Researcher: The target is a T9SS type A sorting domain-containing protein from a Saprospiraceae bacterium.

Target sequence: MPLSVEKNLIINGKLIIYPNPASNEIYIKNYFGPISVFDQLSRNCLKTEGNSVDLSELPNGLYLVKTSVGIGKIILNR

Starting antibody Fv, numbered sequentially along each chain: VH: QVQLKESGPGLVAPSQSLSITCTVSGFSLTDYAINWVRQPPEKGLEWLGMINFFGNTYYNSALKSRLSITKDNSKSQVFLKMNSLQTDDTARYYCAMGDDGDGFDYWGQGTLVTVSA VL: NIMMTQSPSSLAVSAGEKVTMSCKSSQSLLQKGYINENVAWYQQKPGQSPKLLIYWVSNRDSGVPDRFTGSGSGTDFTLTINSVQTEDLAVYYCHQSKGLPTFGGGTKLEIK

Predicted starting complex, target first:
């Protein structure tokens, strides 16, 4: 396994994520797998596996959602 | 493969502006933030600022009035501008990026900028 | 801004010895809703760019030997090298990114 490789590189594509704006939980259409959520400071604030993410503990703002098949942008507004 | 390469002027006179370009490959600037870090000779690392995947910028508060970070996503380039250089701005300037964790796993080689009359 | 204070500033040990170095933040790095505290450790060998060793306090980056371990919580964080090798000669930096990123002042490790 190469040590300097493209680990964690995102495949260029768009996700369908709902609801957006979100308040507590988001769902990713036609997807099951690893999910990572990044805030505006580029921090990885959540990592889970499935088709949904519980955002209830995160502050309001813009987030980037990365998966094995694509990325999406969401607005968290409660 | 992920690469970052800094290109800068080398020598700059005091009171002038510094412009450095970070050219990236192996990833999209719409998906990852780019951070700027400098290191004066024989001293520690100092974070300067970042431009995130949305295009928003954040700066070291001590340097904010002198810094500007912009990018061109289509050219895979990030630009650092620093105004009003003094001799203590002499440093190696790096661009760096983190992938899935909060650390910077990819660094350029850095470019030395010397501020001298 | 969150300050990171590293100690000691330098140390020298023999190969095979255990080394511990400390990083202390000016405020708690615990953050509600986040997986882990945003602490990383970097190794910088002479003439090289920094290399990520540890992220999220204790997770080794890919290819980092087991002898490097990170630990801590709140304000107190530690990098340990369980059996120092001659190639571990470097300056080690801690780094927080709970707020705007800041680095510690570094710990220089020398091998006797």
């Amino acid at each position: 396994m190469p040590l300097s490789v493209e680990k964690n590189l995102i495949i260029n594509g768009k996700l369908i994520i709902y609801p957006n704006p979100a308040s507590n939980e988001i769902y990713i259409k036609n997807y099951f797998g690893p999910i990572s959520v990044f805030d505006q400071l580029s921090r990885n604030c959540l990592k889970t596996e499935g088709n949904s993410v519980d955002l209830s503990e995160l502050p309001n703002g813009l987030y980037l959602v990365k998966t094995s098949v694509g990325i999406g942008k969401i607005i968290l507004n409660r | 493969q992920v690469q970052l390469k800094e290109s800068g002027p080398g020598l700059v006179a005091p009171s002038q502006s510094l412009s450095i370009t970070c050219t990236v490959s192996g990833f999209s600037l719409t998906d990852y933030a780019i951070n700027w870090v400098r290191q004066p000779p024989e001293k520690g690392l100092e974070w300067l600022g970042m431009i995130n995947f949305f295009g928003n910028t954040y700066y070291n508060s001590a340097l904010k009035s002198r810094l500007s970070i912009t990018k061109d996503n289509s050219k895979s380039q990030v630009f650092l501008k620093m105004n009003s250089l003094q001799t203590d701005d002499t440093a190696r300037y790096y661009c760096a990026m983190g992938d899935d964790g909060d650390g910077f796993d990819y660094w350029g080689q850095g470019t030395l900028v010397t501020v001298s009359a | 801004n969150i300050m990171m204070t590293q100690s000691p500033s330098s140390l020298a040990v023999s190969a095979g010895e255990k080394v511990t170095m400390s990083c202390k933040s000016s405020q708690s790095l615990l953050q509600k809703g986040y997986i882990n505290e945003n602490v990383a450790w970097y190794q910088q060998k002479p003439g090289q760019s920094p290399k990520l060793l540890i992220y999220w306090v204790s997770n080794r980056d890919s290819g980092v030997p087991d002898r490097f371990t990170g630990s801590g919580s709140g304000t107190d964080f530690t990098l340990t090298i369980n059996s120092v090798q001659t190639e571990d000669l470097a300056v080690y930096y801690c780094h927080q990114s709970k707020g705007l990123p800041t680095f510690g002042g570094g710990t220089k490790l020398e091998i006797k």

Modeller: Every structure here, and every gain, loss or tie in binding, is a computational estimate rather than a measurement.

Researcher: True or false: with VH Y58→V and VL Y34→W, the antibody binds less well than our template, the starting design.

Modeller: True, predicted binding is far weaker. VH Y58, in CDR-H2, packs against target L41. VL Y34, in CDR-L1, hydrogen-bonds to target D39 and R43 and lies against R43, C45 and L58. The variant has no reliable docking arrangement, and neither substitution can be blamed individually.

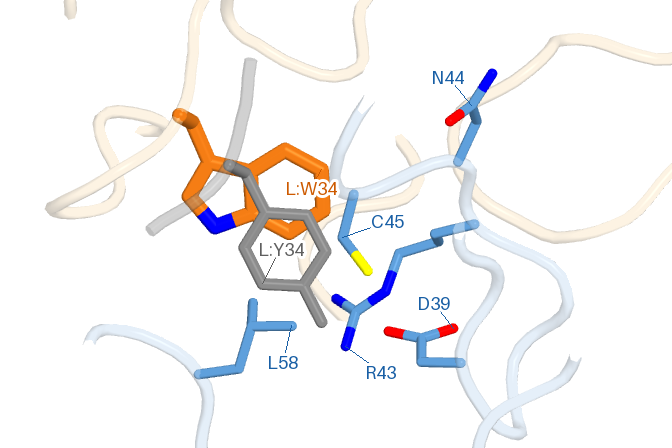
VL Y34→W overlaid on the earlier pose, with the old side chain gray, the new one orange, and target D39, R43, N44, C45 and L58 blue. In every panel, a dashed line is a polar contact in that particular model; the discussion ignores those that don't recur across predictions.

Researcher: Comment on whether VH Y58→S alone favours or disfavours binding.

Modeller: It strongly disfavours predicted binding, and the complex can't be placed with confidence. Serine is probably too small to cover target L41 as the ring does.

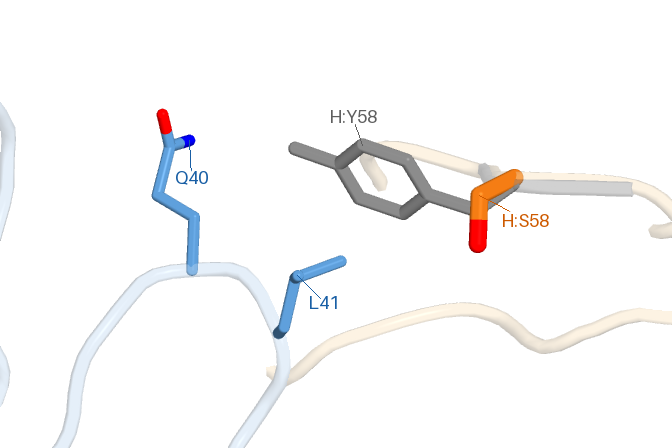
VH Y58→S overlaid on the earlier pose, beside target Q40 and L41.

Researcher: What's the verdict on VH D31→N?

Modeller: Neutral: predicted binding is about unchanged. This CDR-H1 residue still rests against target I71 but loses its backbone hydrogen bond to K66. The negative charge seems dispensable, though the template stays as it is.

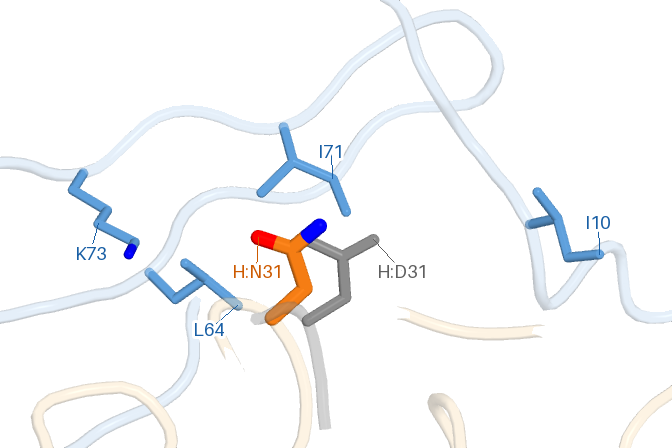
VH D31→N near target I10, L64, I71 and K73.

Researcher: Can VH N52→Q with VL Q31→D be regarded as beneficial?

Modeller: No, the pair is predicted to be very detrimental. In the template, VH N52 in CDR-H2 hydrogen-bonds to the backbone of target Q40, and VL Q31 in CDR-L1 to target R43. The variant's pose is too uncertain to show what replaces those bonds, or which substitution is responsible.

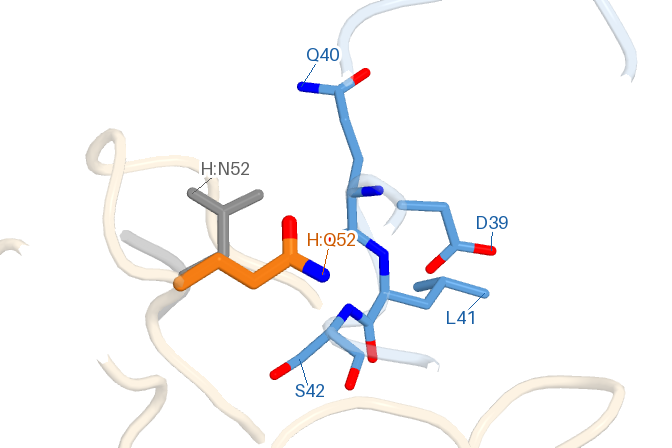
VH N52→Q overlaid on the earlier pose, beside target D39, Q40, L41 and S42.

Researcher: What's the effect of VH F54→Y?

Modeller: Negative, by prediction. This CDR-H2 phenylalanine sits against target Q40, L62, Y63 and K73. Tyrosine yields no dependable pose, so I can only infer that its hydroxyl is hard to accommodate on that partly hydrophobic patch.

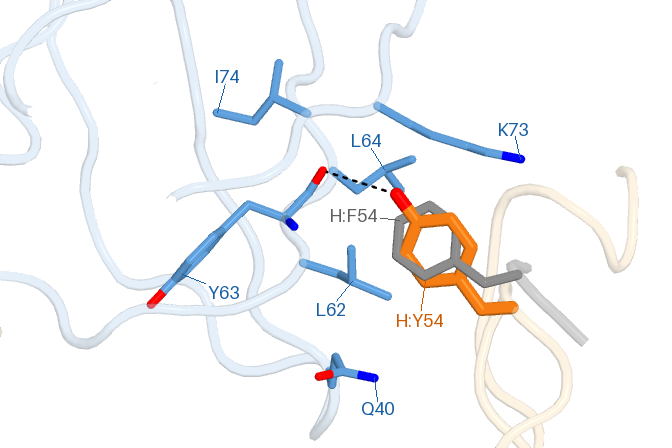
VH F54→Y with target Q40, L62, Y63, L64, K73 and I74.

Researcher: True or false: VL Y34→V leaves the antibody binding less well than the template.

Modeller: True, it is expected to bind less well. Valine cannot make tyrosine's side-chain hydrogen bonds to target D39 and R43, and offers less packing surface. With the pose uncertain, the actual cause remains open.

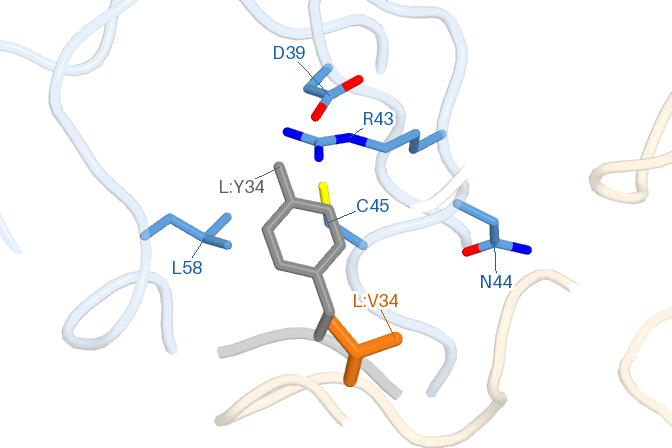
VL Y34→V with target D39, R43, N44, C45 and L58.

Researcher: Comment on whether VH N56→Q favours or disfavours binding.

Modeller: It favours binding in the prediction. Asparagine at this CDR-H2 position only grazes target Q40, whereas glutamine hydrogen-bonds to it. One extra methylene apparently brings the amide within reach. This variant becomes the template.

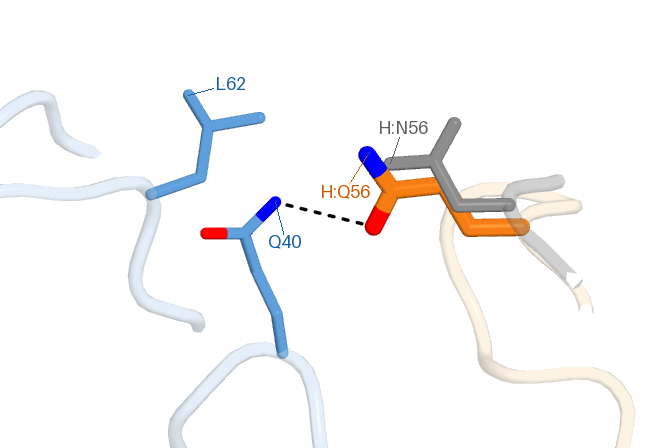
VH N56→Q beside target Q40 and L62.

Researcher: What's the verdict on VH D31→S?

Modeller: Very favourable, with much better predicted binding. Serine keeps the backbone hydrogen bond to target K66 and gives up the contact with I71. Elsewhere, VH V2 and Y32 gain packing against target L9, and VH Q56 against target Q40. Since the similarly sized asparagine made little difference, a smaller side chain may be what lets the neighbours settle closer. The template now includes VH S31.

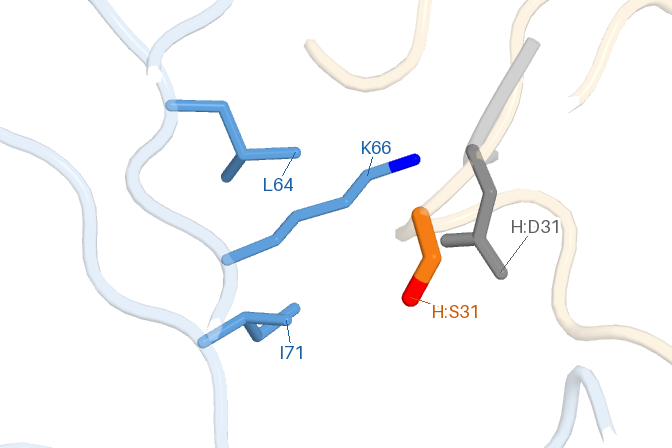
VH D31→S near target L64, K66 and I71.

Researcher: Can VH Y58→H be regarded as beneficial?

Modeller: No, it is modelled as detrimental. Histidine still touches target L41 and trades packing against Q40 for a hydrogen bond to its backbone. Together with the serine result, this suggests that tyrosine's broad ring is worth more here than an added polar bond.

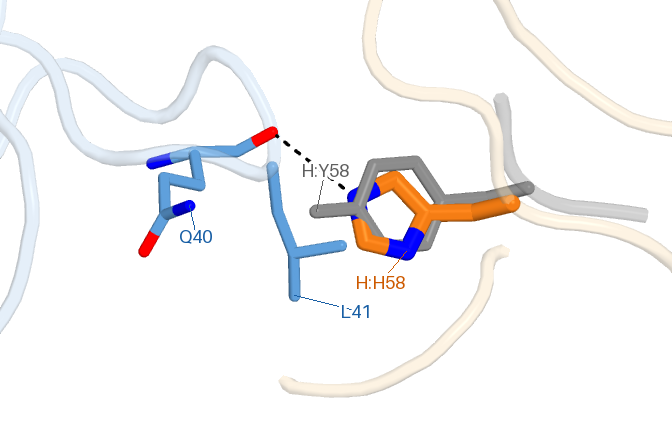
VH Y58→H beside target Q40 and L41.

Researcher: What's the effect of VH D99→E?

Modeller: Neutral, as computed. Either acid at this CDR-H3 position forms a salt bridge with target K7 and packs against L9. VH Q1 and G26 gain backbone hydrogen bonds to target K7 and L9 respectively, while VH D102 loses packing against target R43 and N44. These shifts may cancel, and the template keeps aspartate.

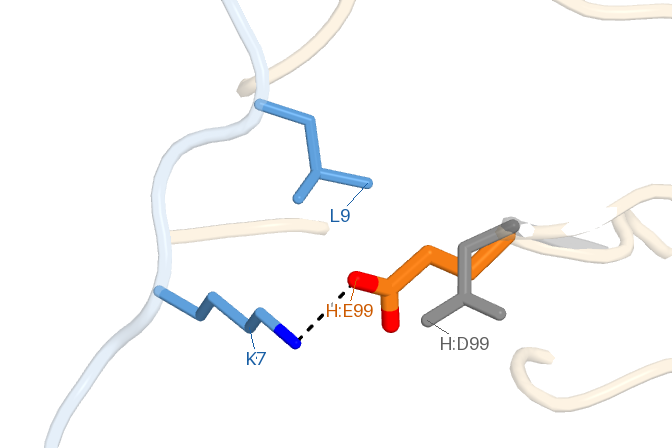
VH D99→E with target K7 and L9.

Researcher: True or false: with VH F53→W, the antibody no longer binds as well as the template.

Modeller: True, predicted binding falls sharply. Both rings at this CDR-H2 position contact target F38, S42 and L64, but neighbouring VH F54 loses its contact with target L64. The bulkier indole may crowd the loop, though the contacts only partly explain so large a drop.

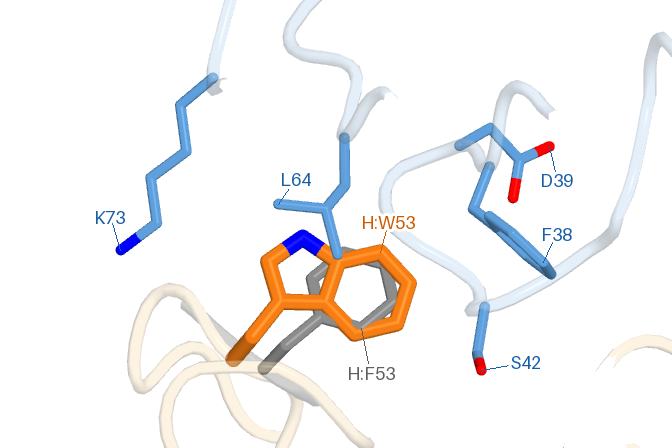
VH F53→W among target F38, D39, S42, L64 and K73.

Researcher: Comment on whether VL Y34→I favours or disfavours binding.

Modeller: It does neither, according to the prediction. Isoleucine loses the hydrogen bonds to target D39 and R43 and the packing on R43, and merely brushes C45. The contacts don't explain this tolerance, but those bonds appear dispensable in this template. Valine's poorer result came on an earlier template, so the two aren't directly comparable. Tyrosine stays.

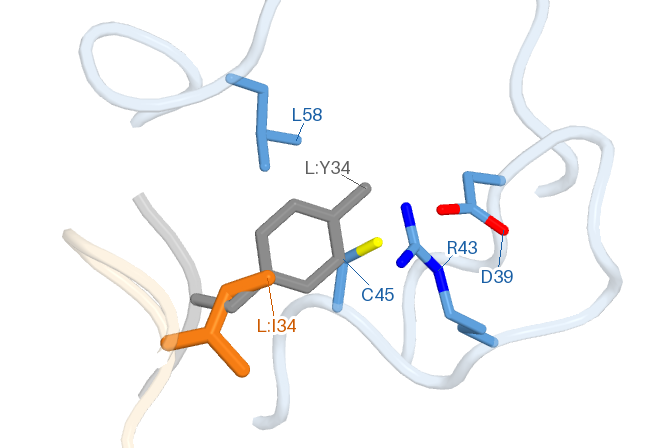
VL Y34→I with target D39, R43, C45 and L58.

Researcher: What's the verdict on VH D100→E?

Modeller: Unfavourable, with weaker predicted binding. This CDR-H3 residue keeps its backbone hydrogen bond to target N44 and gains a salt bridge with K47, but leaves F38. VH D102 also loses packing against target N44. An exposed salt bridge competes with water and may not repay the lost fit.

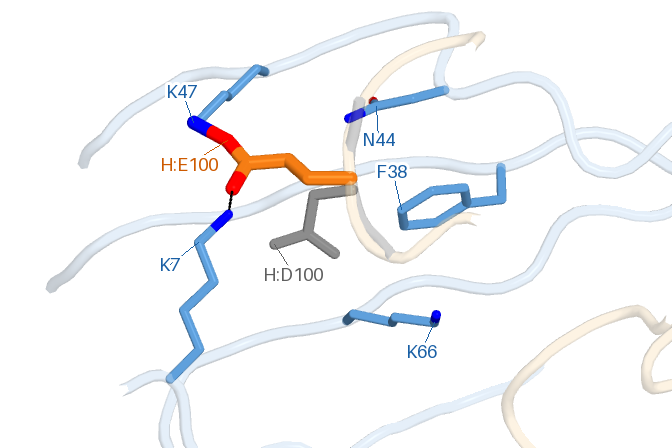
VH D100→E near target K7, F38, N44, K47 and K66.

Researcher: Can VH N52→S be regarded as beneficial?

Modeller: No, it is expected to be highly detrimental. The hydrogen bond to the backbone of target Q40 disappears, leaving only glancing contact with Q40 and S42. VH Q56 also stops packing against target Q40, and a backbone bond gained between VL I35 and target C45 doesn't compensate. Asparagine's length and amide probably anchor CDR-H2, which is consistent with the earlier glutamine-containing pair.

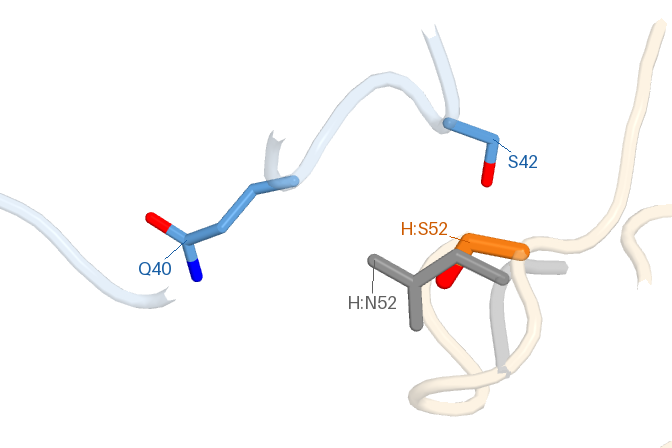
VH N52→S beside target Q40 and S42.

Researcher: What's the effect of VH Y32→F with VL S97→H?

Modeller: Positive, by prediction. VH position 32, in CDR-H1, packs against target L9 with either ring. In CDR-L3, VL S97 scarcely reaches target R43, whereas histidine packs against it and hydrogen-bonds to the backbone of target L41. Those new contacts are a plausible cause, but neither substitution appears alone, so the credit belongs to the pair. Both enter the template.

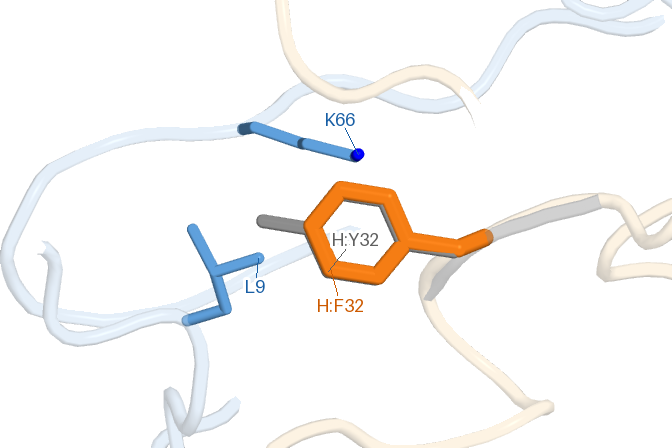
VH Y32→F near target L9 and K66.

Researcher: True or false: with VH F54→I, the antibody binds less well than the template.

Modeller: True, much less well in the model. Isoleucine keeps target L62 and K73 but loses Q40, Y63 and L64. VH F53 picks up target K73 while losing F38 and S42, and VH Q56 loses packing against target Q40. Given the tyrosine result too, this site seems to need a flat, nonpolar ring, which may also support its neighbours.

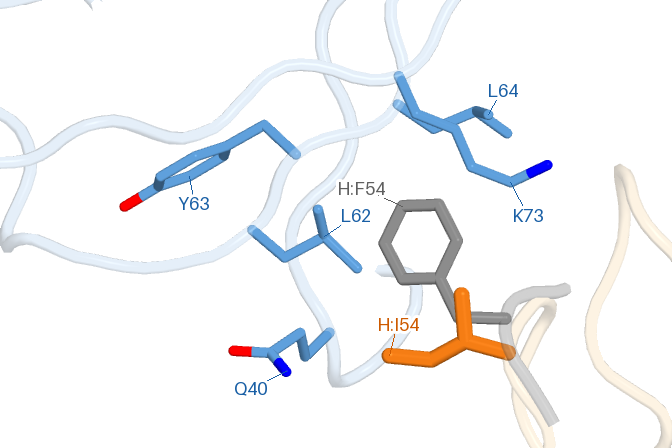
VH F54→I with target Q40, L62, Y63, L64 and K73.

Researcher: Which design is best overall?

Modeller: The template carrying VH D31→S, Y32→F and N56→Q with VL S97→H. Its modelled interface is confident, and its predicted binding is far better than the starting design's.

Final sequence: VH: QVQLKESGPGLVAPSQSLSITCTVSGFSLTSFAINWVRQPPEKGLEWLGMINFFGQTYYNSALKSRLSITKDNSKSQVFLKMNSLQTDDTARYYCAMGDDGDGFDYWGQGTLVTVSA VL: NIMMTQSPSSLAVSAGEKVTMSCKSSQSLLQKGYINENVAWYQQKPGQSPKLLIYWVSNRDSGVPDRFTGSGSGTDFTLTINSVQTEDLAVYYCHQHKGLPTFGGGTKLEIK

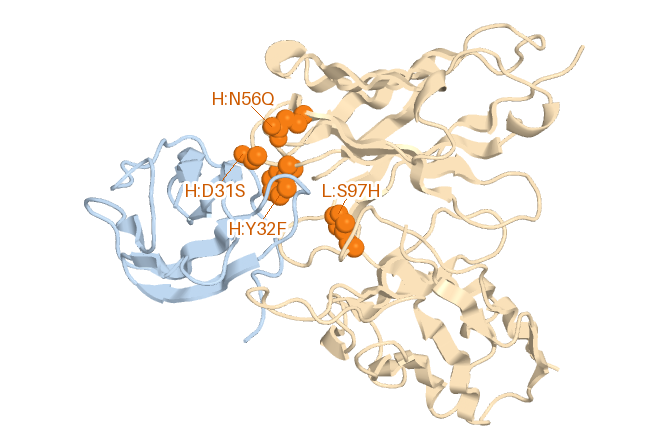
The final complex, with the target pale blue, the antibody pale orange and side chains that differ from the start as orange spheres.

Researcher: What does this target want from a binder?

Modeller: The predictions favour a closely fitted CDR-H2. That means phenylalanines at VH 53 and 54 against the target surface around F38, L62 and L64, and tyrosine at VH 58 over target Q40 and L41. Target Q40 also takes two amides: VH N52 for its backbone and the longer VH Q56 beside it.

Around that core, they favour a small serine at VH 31, its backbone bonded to target K66, and either acid at VH 99 for target K7. VH F32 against target L9 and VL H97 against target L41 and R43 are supported as a pair. VL 34 accepts tyrosine or isoleucine, although valine fares worse on the starting template.

They argue against enlarging VH F53, swapping VH F54 for tyrosine or isoleucine, shrinking VH N52 or Y58, and lengthening VH D100. On this surface, a new hydrogen bond or salt bridge looks most useful when the existing packing survives.